# Mutating a helical minibinder against a Legionella phosphoesterase

The surface covered by the binder combined a stretch of β-strands, bearing aromatic and long charged side chains, with the exposed face of a neighbouring helix. It belonged to the Swiss Army Knife 2H phosphoesterase domain-containing protein from Legionella, of which the sequence used may represent one domain.

Target sequence: MKEHFEQYNMIHLSCKTALNKAGTLKTEGLLEQCDNYCYLKIDDDYIHLIYPILSAHYDVDKPDYFRLPEDVGAHISVIYPEENVTLNREHIGQKHFFRVDGLIKAKFGLKEYFVLSVTSPTLAVFRQKYYLDPKPTFKGQQVVFHITVGVRTEPDNIIIE

Starting minibinder, 85 residues: MSKKQELFAKKMEENGIEVTDELLEVFAELVDLLEENMKDLFDESVLKIIINEYVDEIKQDGSDAFVDKKLEEIESLKEDFEARQ

Here is the predicted structure of the unmutated complex.
Amino acid sequence: MKEHFEQYNMIHLSCKTALNKAGTLKTEGLLEQCDNYCYLKIDDDYIHLIYPILSAHYDVDKPDYFRLPEDVGAHISVIYPEENVTLNREHIGQKHFFRVDGLIKAKFGLKEYFVLSVTSPTLAVFRQKYYLDPKPTFKGQQVVFHITVGVRTEPDNIIIE
Amino acid sequence: MSKKQELFAKKMEENGIEVTDELLEVFAELVDLLEENMKDLFDESVLKIIINEYVDEIKQDGSDAFVDKKLEEIESLKEDFEARQ
Repeated sequence: MKEHFEQYNMIHLSCKTALNKAGTLKTEGLLEQCDNYCYLKIDDDYIHLIYPILSAHYDVDKPDYFRLPEDVGAHISVIYPEENVTLNREHIGQKHFFRVDGLIKAKFGLKEYFVLSVTSPTLAVFRQKYYLDPKPTFKGQQVVFHITVGVRTEPDNIIIE
Repeated sequence: MSKKQELFAKKMEENGIEVTDELLEVFAELVDLLEENMKDLFDESVLKIIINEYVDEIKQDGSDAFVDKKLEEIESLKEDFEARQ
């Protein structure tokens, strides 16, 4: 089977400690919705337990998903708002399972995302039933399903006259 | 053997996987729960996608690991449905 990643600046990371910790966590979640955003709510320990491992090896910040009680916490994005889908509320609350495939660093603009890549056939089907590509689209690019466990913002170069 | 199990068995045979009663039983129970979970979104096209992915999982992890994982998923779905009562 040929695996293909179409995004520039994607690097597979081999941090065994982080992947072993991920292997101890539940691989399931419940679909939730906020406006036109659909995500799978998962165990917050995916961030609380894995981010500290990453921060010991990489220059990385904790994702900003825990500032307010209503913040989403750890999650897998399923349908992004820019995909402009009207969700049937009867489809919210479904339980979905996934497997963790690896750890990836990906650059989009000035940000580097540290993510656990995941596979879920039922999340892919969920997208297809809404006439979407099985792979999500984030900031104009197709991505794998993933759990963001770290973020780094690179400084911009500013030309002063 | 149900129609779903016949489709799964056929796909396993095409991929050199030994078909066992345990694999068929776990598959049928899990798929019935997924069908209830996904409501009107579940149809034959979904079933075919799931079968292909499960065959890939068995090829990657082996039948014993697949069964153990799917039994956990079955129990999780059952608990979720009971909690909704």

Binder helix 2 and the following loop lay near target Gln94 and Lys129, helix 3 ran past Val125, Pro121 and Arg99, and helix 4 crossed Lys95 and Phe97. Each step mutated the current lead, the best design up to that point. All structures and binding effects here were computed, and none should be taken as a measurement.

## Step 1: E73L

Binder Glu73, in helix 4, packed against target Phe97. Its mutation to leucine was predicted to weaken binding greatly, and no reliable pose emerged. Leucine ordinarily suits an aromatic neighbour, so the glutamate's polar end probably mattered as well.

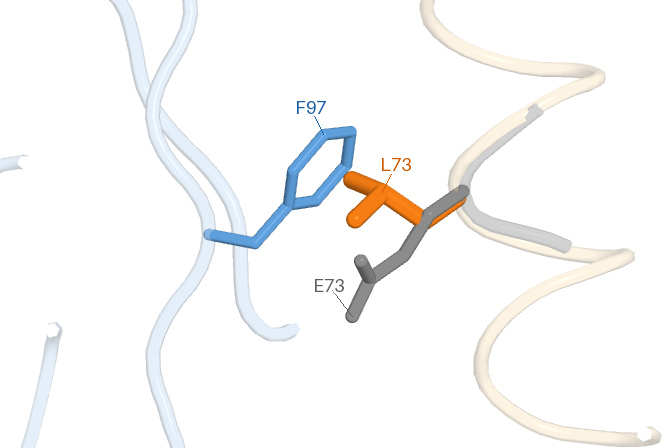
E73L beside target Phe97, overlaid on the lead's pose, with the old side chain gray, the new one orange and target residues blue. The close-ups each come from a single predicted structure, whose polar contacts are dashed; a bond that most other predictions lack is treated as absent in the text.

## Step 2: D43S

In the binder's loop, Asp43 formed a salt bridge with target Lys129. The serine variant ranked far lower. Ser43 held no lasting contact, and a new backbone hydrogen bond from binder Asn37 to target Gln94 apparently could not make up for the missing charge pair.

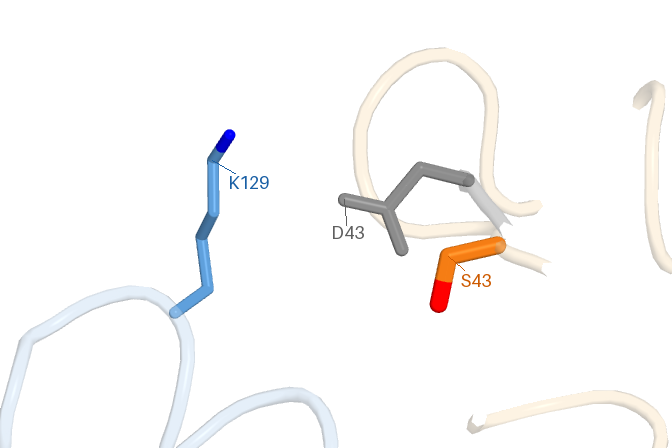
D43S and target Lys129.

## Step 3: E57F

Glu57, in binder helix 3, only grazed target Arg99. Phenylalanine left predicted binding essentially unchanged and was not retained. The ring found no steady partner, although binder Asn37 now packed against target Lys95. Position 57 seemed peripheral.

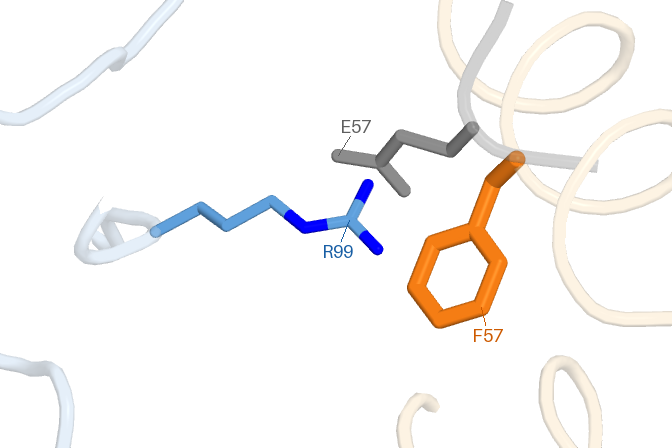
E57F near target Arg99.

## Step 4: E53R+Q60N

Also in helix 3, binder Glu53 rested on target Pro121, while Gln60 brushed target Arg99. The double mutant ranked far below the current lead, and its placement was uncertain. Reversing a charge in the vicinity of Arg99 was a plausible cause, but this step could not separate the two mutations.

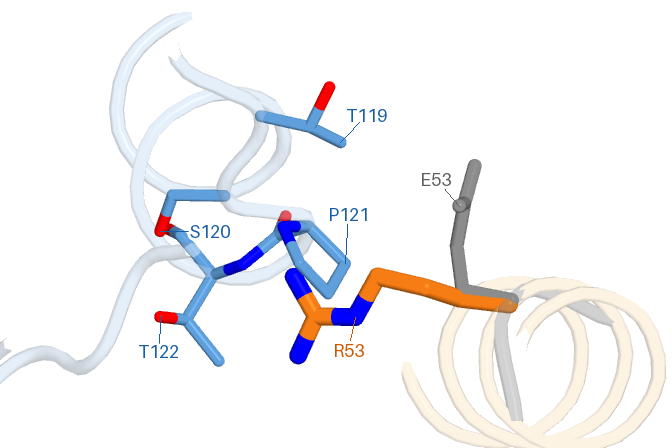
E53R overlaid on the lead's pose, with target Thr119, Ser120, Pro121 and Thr122.

## Step 5: R84K

Near the end of helix 4, binder Arg84 donated a hydrogen bond to the backbone of target Gly93. Lysine was predicted to weaken binding sharply and gave no dependable pose. Since the charge was preserved, arginine's reach and flat guanidinium group were the likelier requirements.

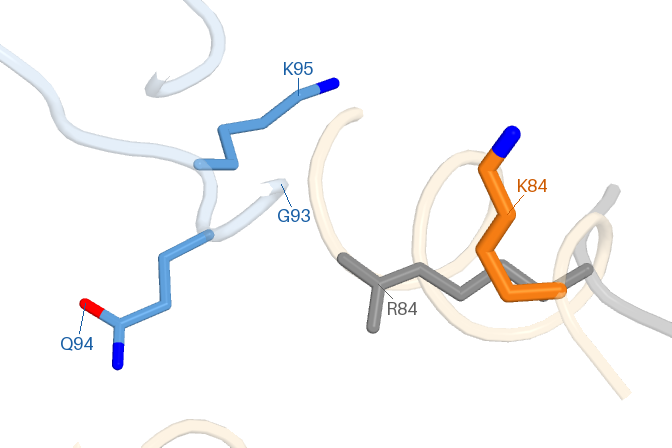
R84K overlaid on the lead's pose, beside target Gly93, Gln94 and Lys95.

## Step 6: S76Q

Binder Ser76, in helix 4, hydrogen-bonded to target Glu28 and Lys95, engaged Lys95 through its own backbone too, and packed on Phe97. With glutamine the design ranked much lower and could not be placed with confidence. A longer side chain probably did not fit where the helix approached the strands so closely.

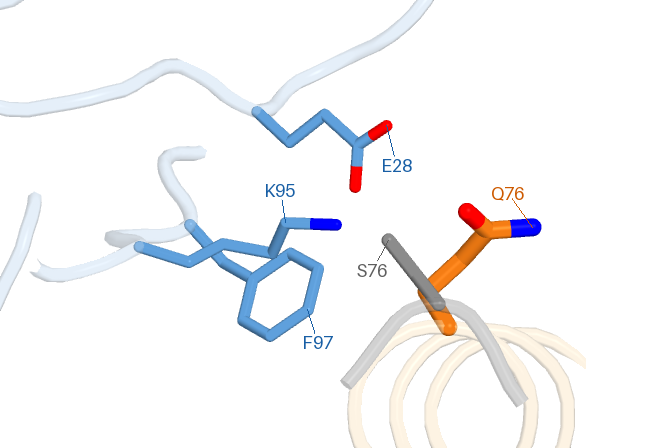
S76Q among target Glu28, Lys95 and Phe97.

## Step 7: M38L+V46Q

Binder Met38, in helix 2, packed against target Thr122 and Val125, and Val46, in helix 3, also met Val125. Together the mutations were predicted to weaken binding severely, leaving the pose unresolved. Either the loss of methionine's flexible reach or a polar amide against the valine could have been responsible.

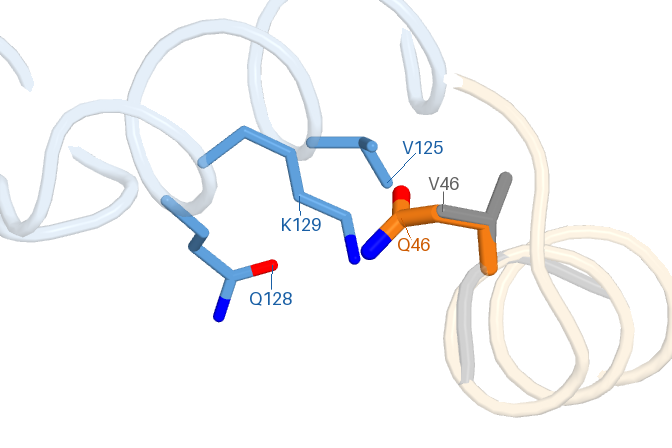
V46Q overlaid on the lead's pose, near target Val125, Gln128 and Lys129.

## Step 8: M38N+S45L

Binder Met38, the partner of target Thr122 and Val125, was next mutated alongside Ser45, a helix 3 residue in marginal contact with target Lys129. This pair ranked far lower, without a trustworthy pose. Short, polar asparagine would poorly reproduce methionine's packing, though Leu45 may have contributed.

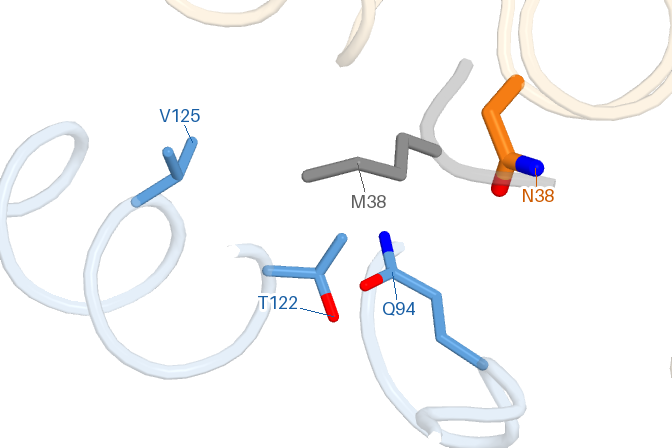
M38N overlaid on the lead's pose, with target Gln94, Thr122 and Val125.

## Step 9: E53K

Here binder Glu53, which lay against target Pro121, was changed alone. A large predicted weakening of binding followed, and no convincing complex formed. Lysine can offer similar aliphatic packing, so this result and E53R+Q60N both suggested that positive charge was unwelcome here.

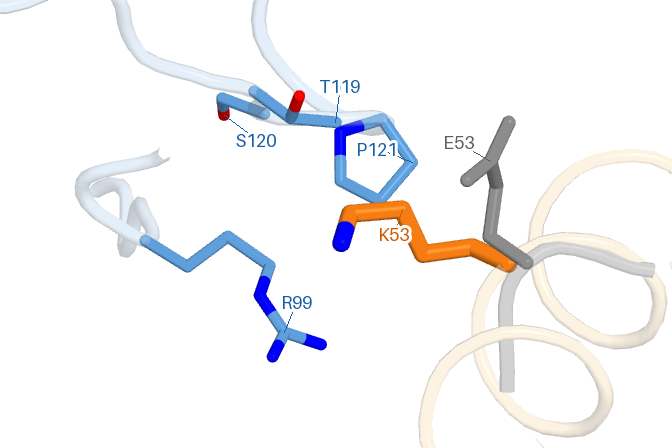
E53K overlaid on the lead's pose, near target Arg99, Thr119, Ser120 and Pro121.

## Step 10: D43N

Asparagine kept the shape of binder Asp43, the salt-bridge partner of target Lys129, while removing its charge. The variant ranked far lower. Asn43 made no stable contact, and binder Asp40 lost its hydrogen bond to target His91, although Asn37 gained a backbone bond to target Gln94. Taken with D43S, this pointed to the carboxylate itself.

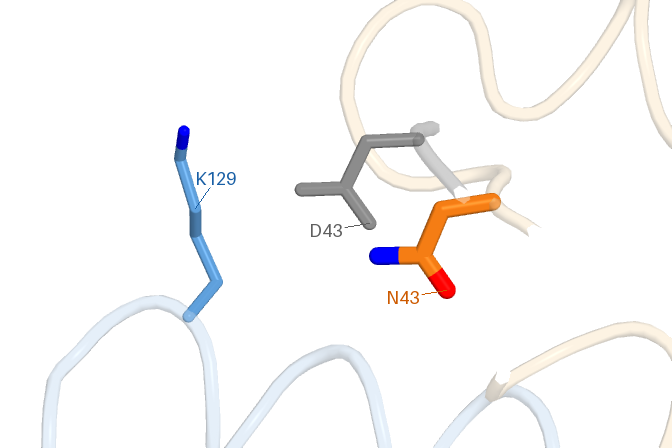
D43N and target Lys129.

## Step 11: R84Y

Tyrosine replaced binder Arg84, which bonded to the backbone of target Gly93. The mutation was predicted to weaken binding substantially, and the binder's position became unreliable. Like lysine, tyrosine can donate a hydrogen bond, but presumably neither reproduced arginine's geometry.

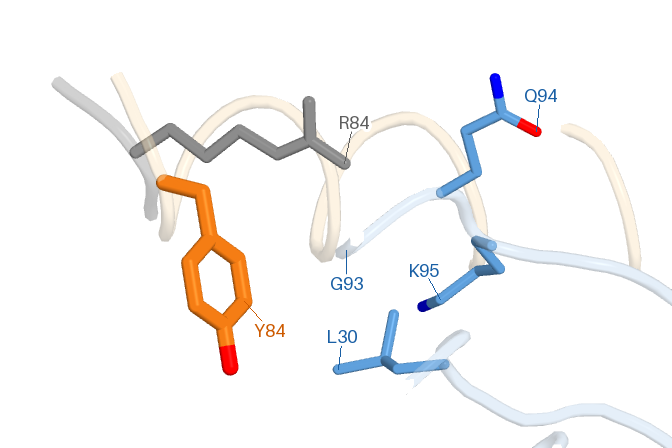
R84Y overlaid on the lead's pose, with target Leu30, Gly93, Gln94 and Lys95.

## Step 12: M38Q+K39R

This step altered binder Met38, packed on target Thr122 and Val125, and loop residue Lys39, which scarcely reached target Glu90. The design fell far lower in rank and had no credible pose. Every Met38 replacement had now fared badly, implicating the methionine, but each had carried a second mutation.

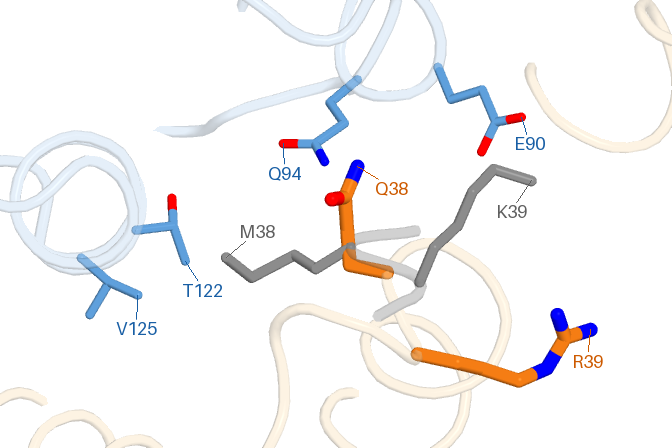
M38Q+K39R overlaid on the lead's pose, near target Glu90, Gln94, Thr122 and Val125.

## Step 13: V46A+F81L

Binder Val46 touched target Val125, whereas Phe81, in helix 4, had no persistent target contact. The combination was predicted to strengthen binding and became the current lead. Ala46 still packed on Val125, Leu81 remained out of contact, and binder Leu34 gained packing against target Thr122. Smaller side chains may have let the helices settle differently, but neither mutation could be credited alone.

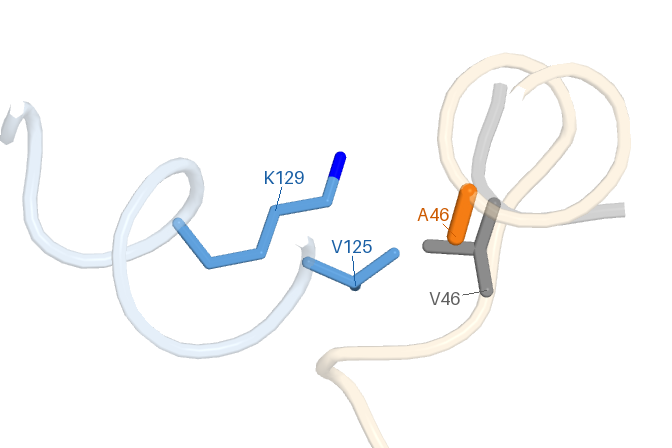
V46A beside target Val125 and Lys129.

## Step 14: D80E

Asp80, in binder helix 4, lay against target Lys95. Glutamate ranked higher and was carried forward. It kept that contact and also reached target Leu30, so the extra methylene probably extended the packing while preserving a negative charge beside the lysine.

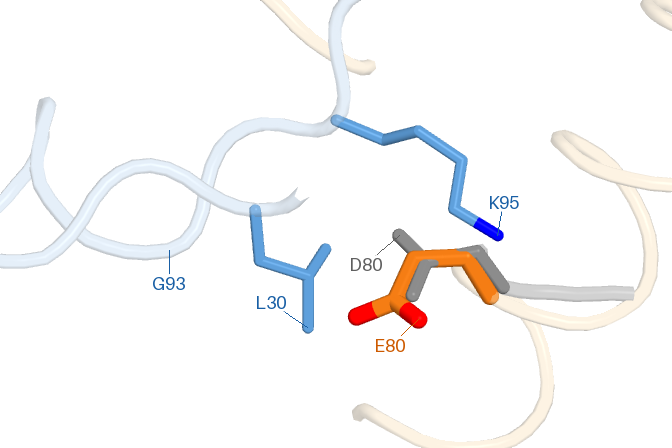
D80E with target Leu30, Gly93 and Lys95.

## Step 15: N37W+S45Y

Binder Asn37, in helix 2, packed on target Gln94 and hydrogen-bonded to the Lys95 backbone, while Ser45 by now hydrogen-bonded to target Lys129. The aromatic pair was predicted to weaken binding markedly. The binder adopted a different pose, with Trp37 against target Gln128, Leu132, Asp133 and Pro134. Tyr45 packed on target Phe98, Arg99 and Pro121 and bonded to the Phe98 backbone. One or both rings were probably too bulky for the original arrangement.

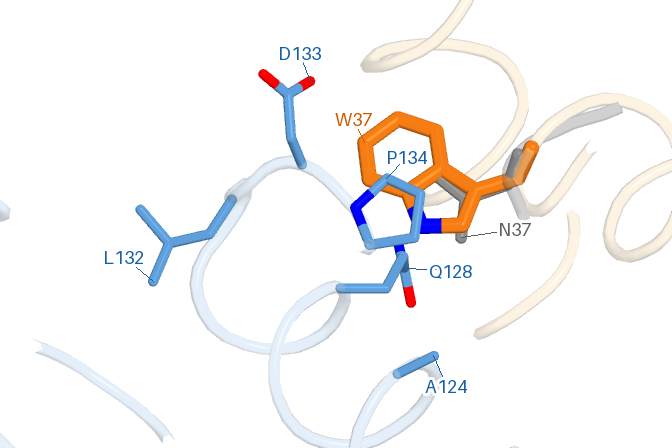
N37W with the old binder overlaid on the variant's pose, near target Ala124, Gln128, Leu132, Asp133 and Pro134.

## Step 16: E57F+E73Q

In the current lead, binder Glu57 packed on target Arg99 and Glu73 on target Phe97. Mutating both ranked lower. The new residues kept those contacts, but binder Lys69 lost its hydrogen bond to target Thr27. Because E57F had been neutral in the starting design, suspicion fell on E73Q. Glu73's charge, also absent in E73L, may have positioned Lys69 one helical turn away.

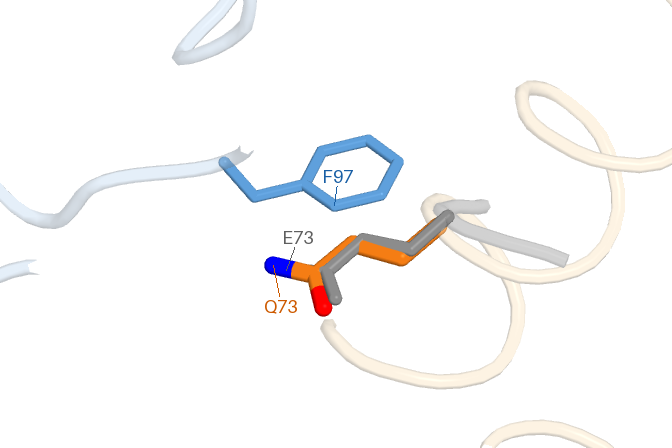
E73Q against target Phe97.

## Step 17: L41P

Leu41, in the binder's loop, packed against target His91, Phe126 and Lys129. Proline was predicted to strengthen binding and joined the current lead, despite making no steady target contact itself. Binder Met38 left target Val125 and gained His96 and Phe126, while Asn37 gained packing on target Lys95. Binder Asp40 lost its bond to target His91, and Ile50 its contact with target Thr122. Proline may have reshaped the loop and freed room for the methionine.

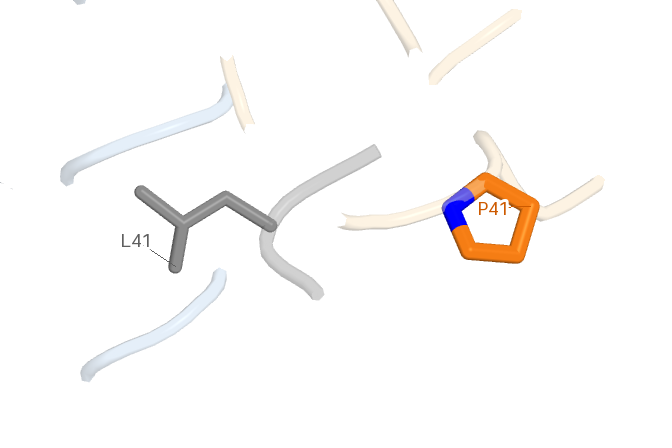
L41P, with the old binder overlaid on the variant's pose.

## Step 18: K69E+S76P

In helix 4, binder Lys69 hydrogen-bonded to target Thr27, and Ser76 engaged target Glu28, Lys95 and Phe97. This variant ranked lower and was set aside. Glu69 formed a salt bridge with target Arg99, and binder Asp40 packed on target Lys129, but Pro76 had no stable contact. Proline lacks a hydroxyl and distorts helices, which probably outweighed these gains, although it was not tested alone.

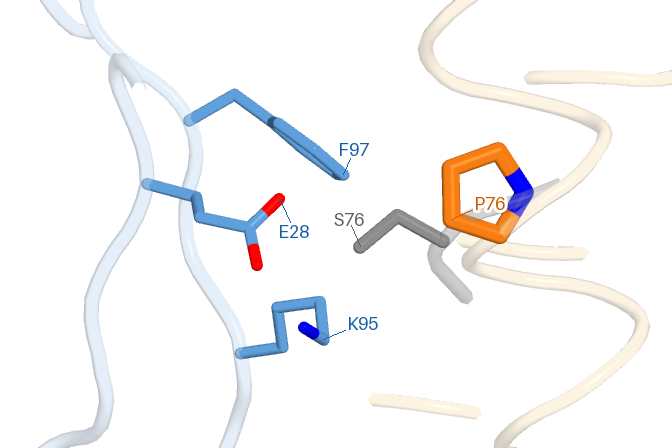
S76P with target Glu28, Lys95 and Phe97.

## The design carrying L41P+V46A+D80E+F81L

The best design came from step 17. It ranked far higher than the start and had a confidently predicted interface.

Final sequence: MSKKQELFAKKMEENGIEVTDELLEVFAELVDLLEENMKDPFDESALKIIINEYVDEIKQDGSDAFVDKKLEEIESLKEELEARQ

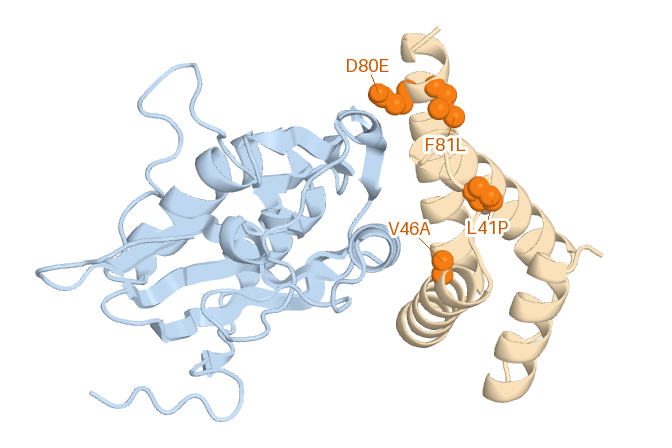
The final complex, with the target pale blue, the binder pale orange and the mutated side chains as orange spheres.

In this model, binder Glu80 formed a salt bridge with target Lys95, and Asp40 had replaced Asp43 as the partner of target Lys129. Binder Phe42, Ala46, Ile49 and Ile50 gathered around target Val125.

## What the target asked of a binder

Along the target's strands, the predictions favored precisely sized polar residues: a small serine at binder position 76 for Glu28 and Lys95, glutamate at 80 for Lys95, arginine at 84 for the Gly93 backbone, and glutamate at 73 over Phe97. Against the target's helix they favored nonpolar packing on Thr122, Val125 and Phe126, probably best supplied by methionine at 38 and a small residue at 46. In the loop, they favored proline at 41 and an acidic partner for target Lys129.

The modelled results argued against positive charge at binder position 53, neutral replacements for Asp43 or Glu73, a longer side chain or proline at 76, and large aromatics introduced together at 37 and 45.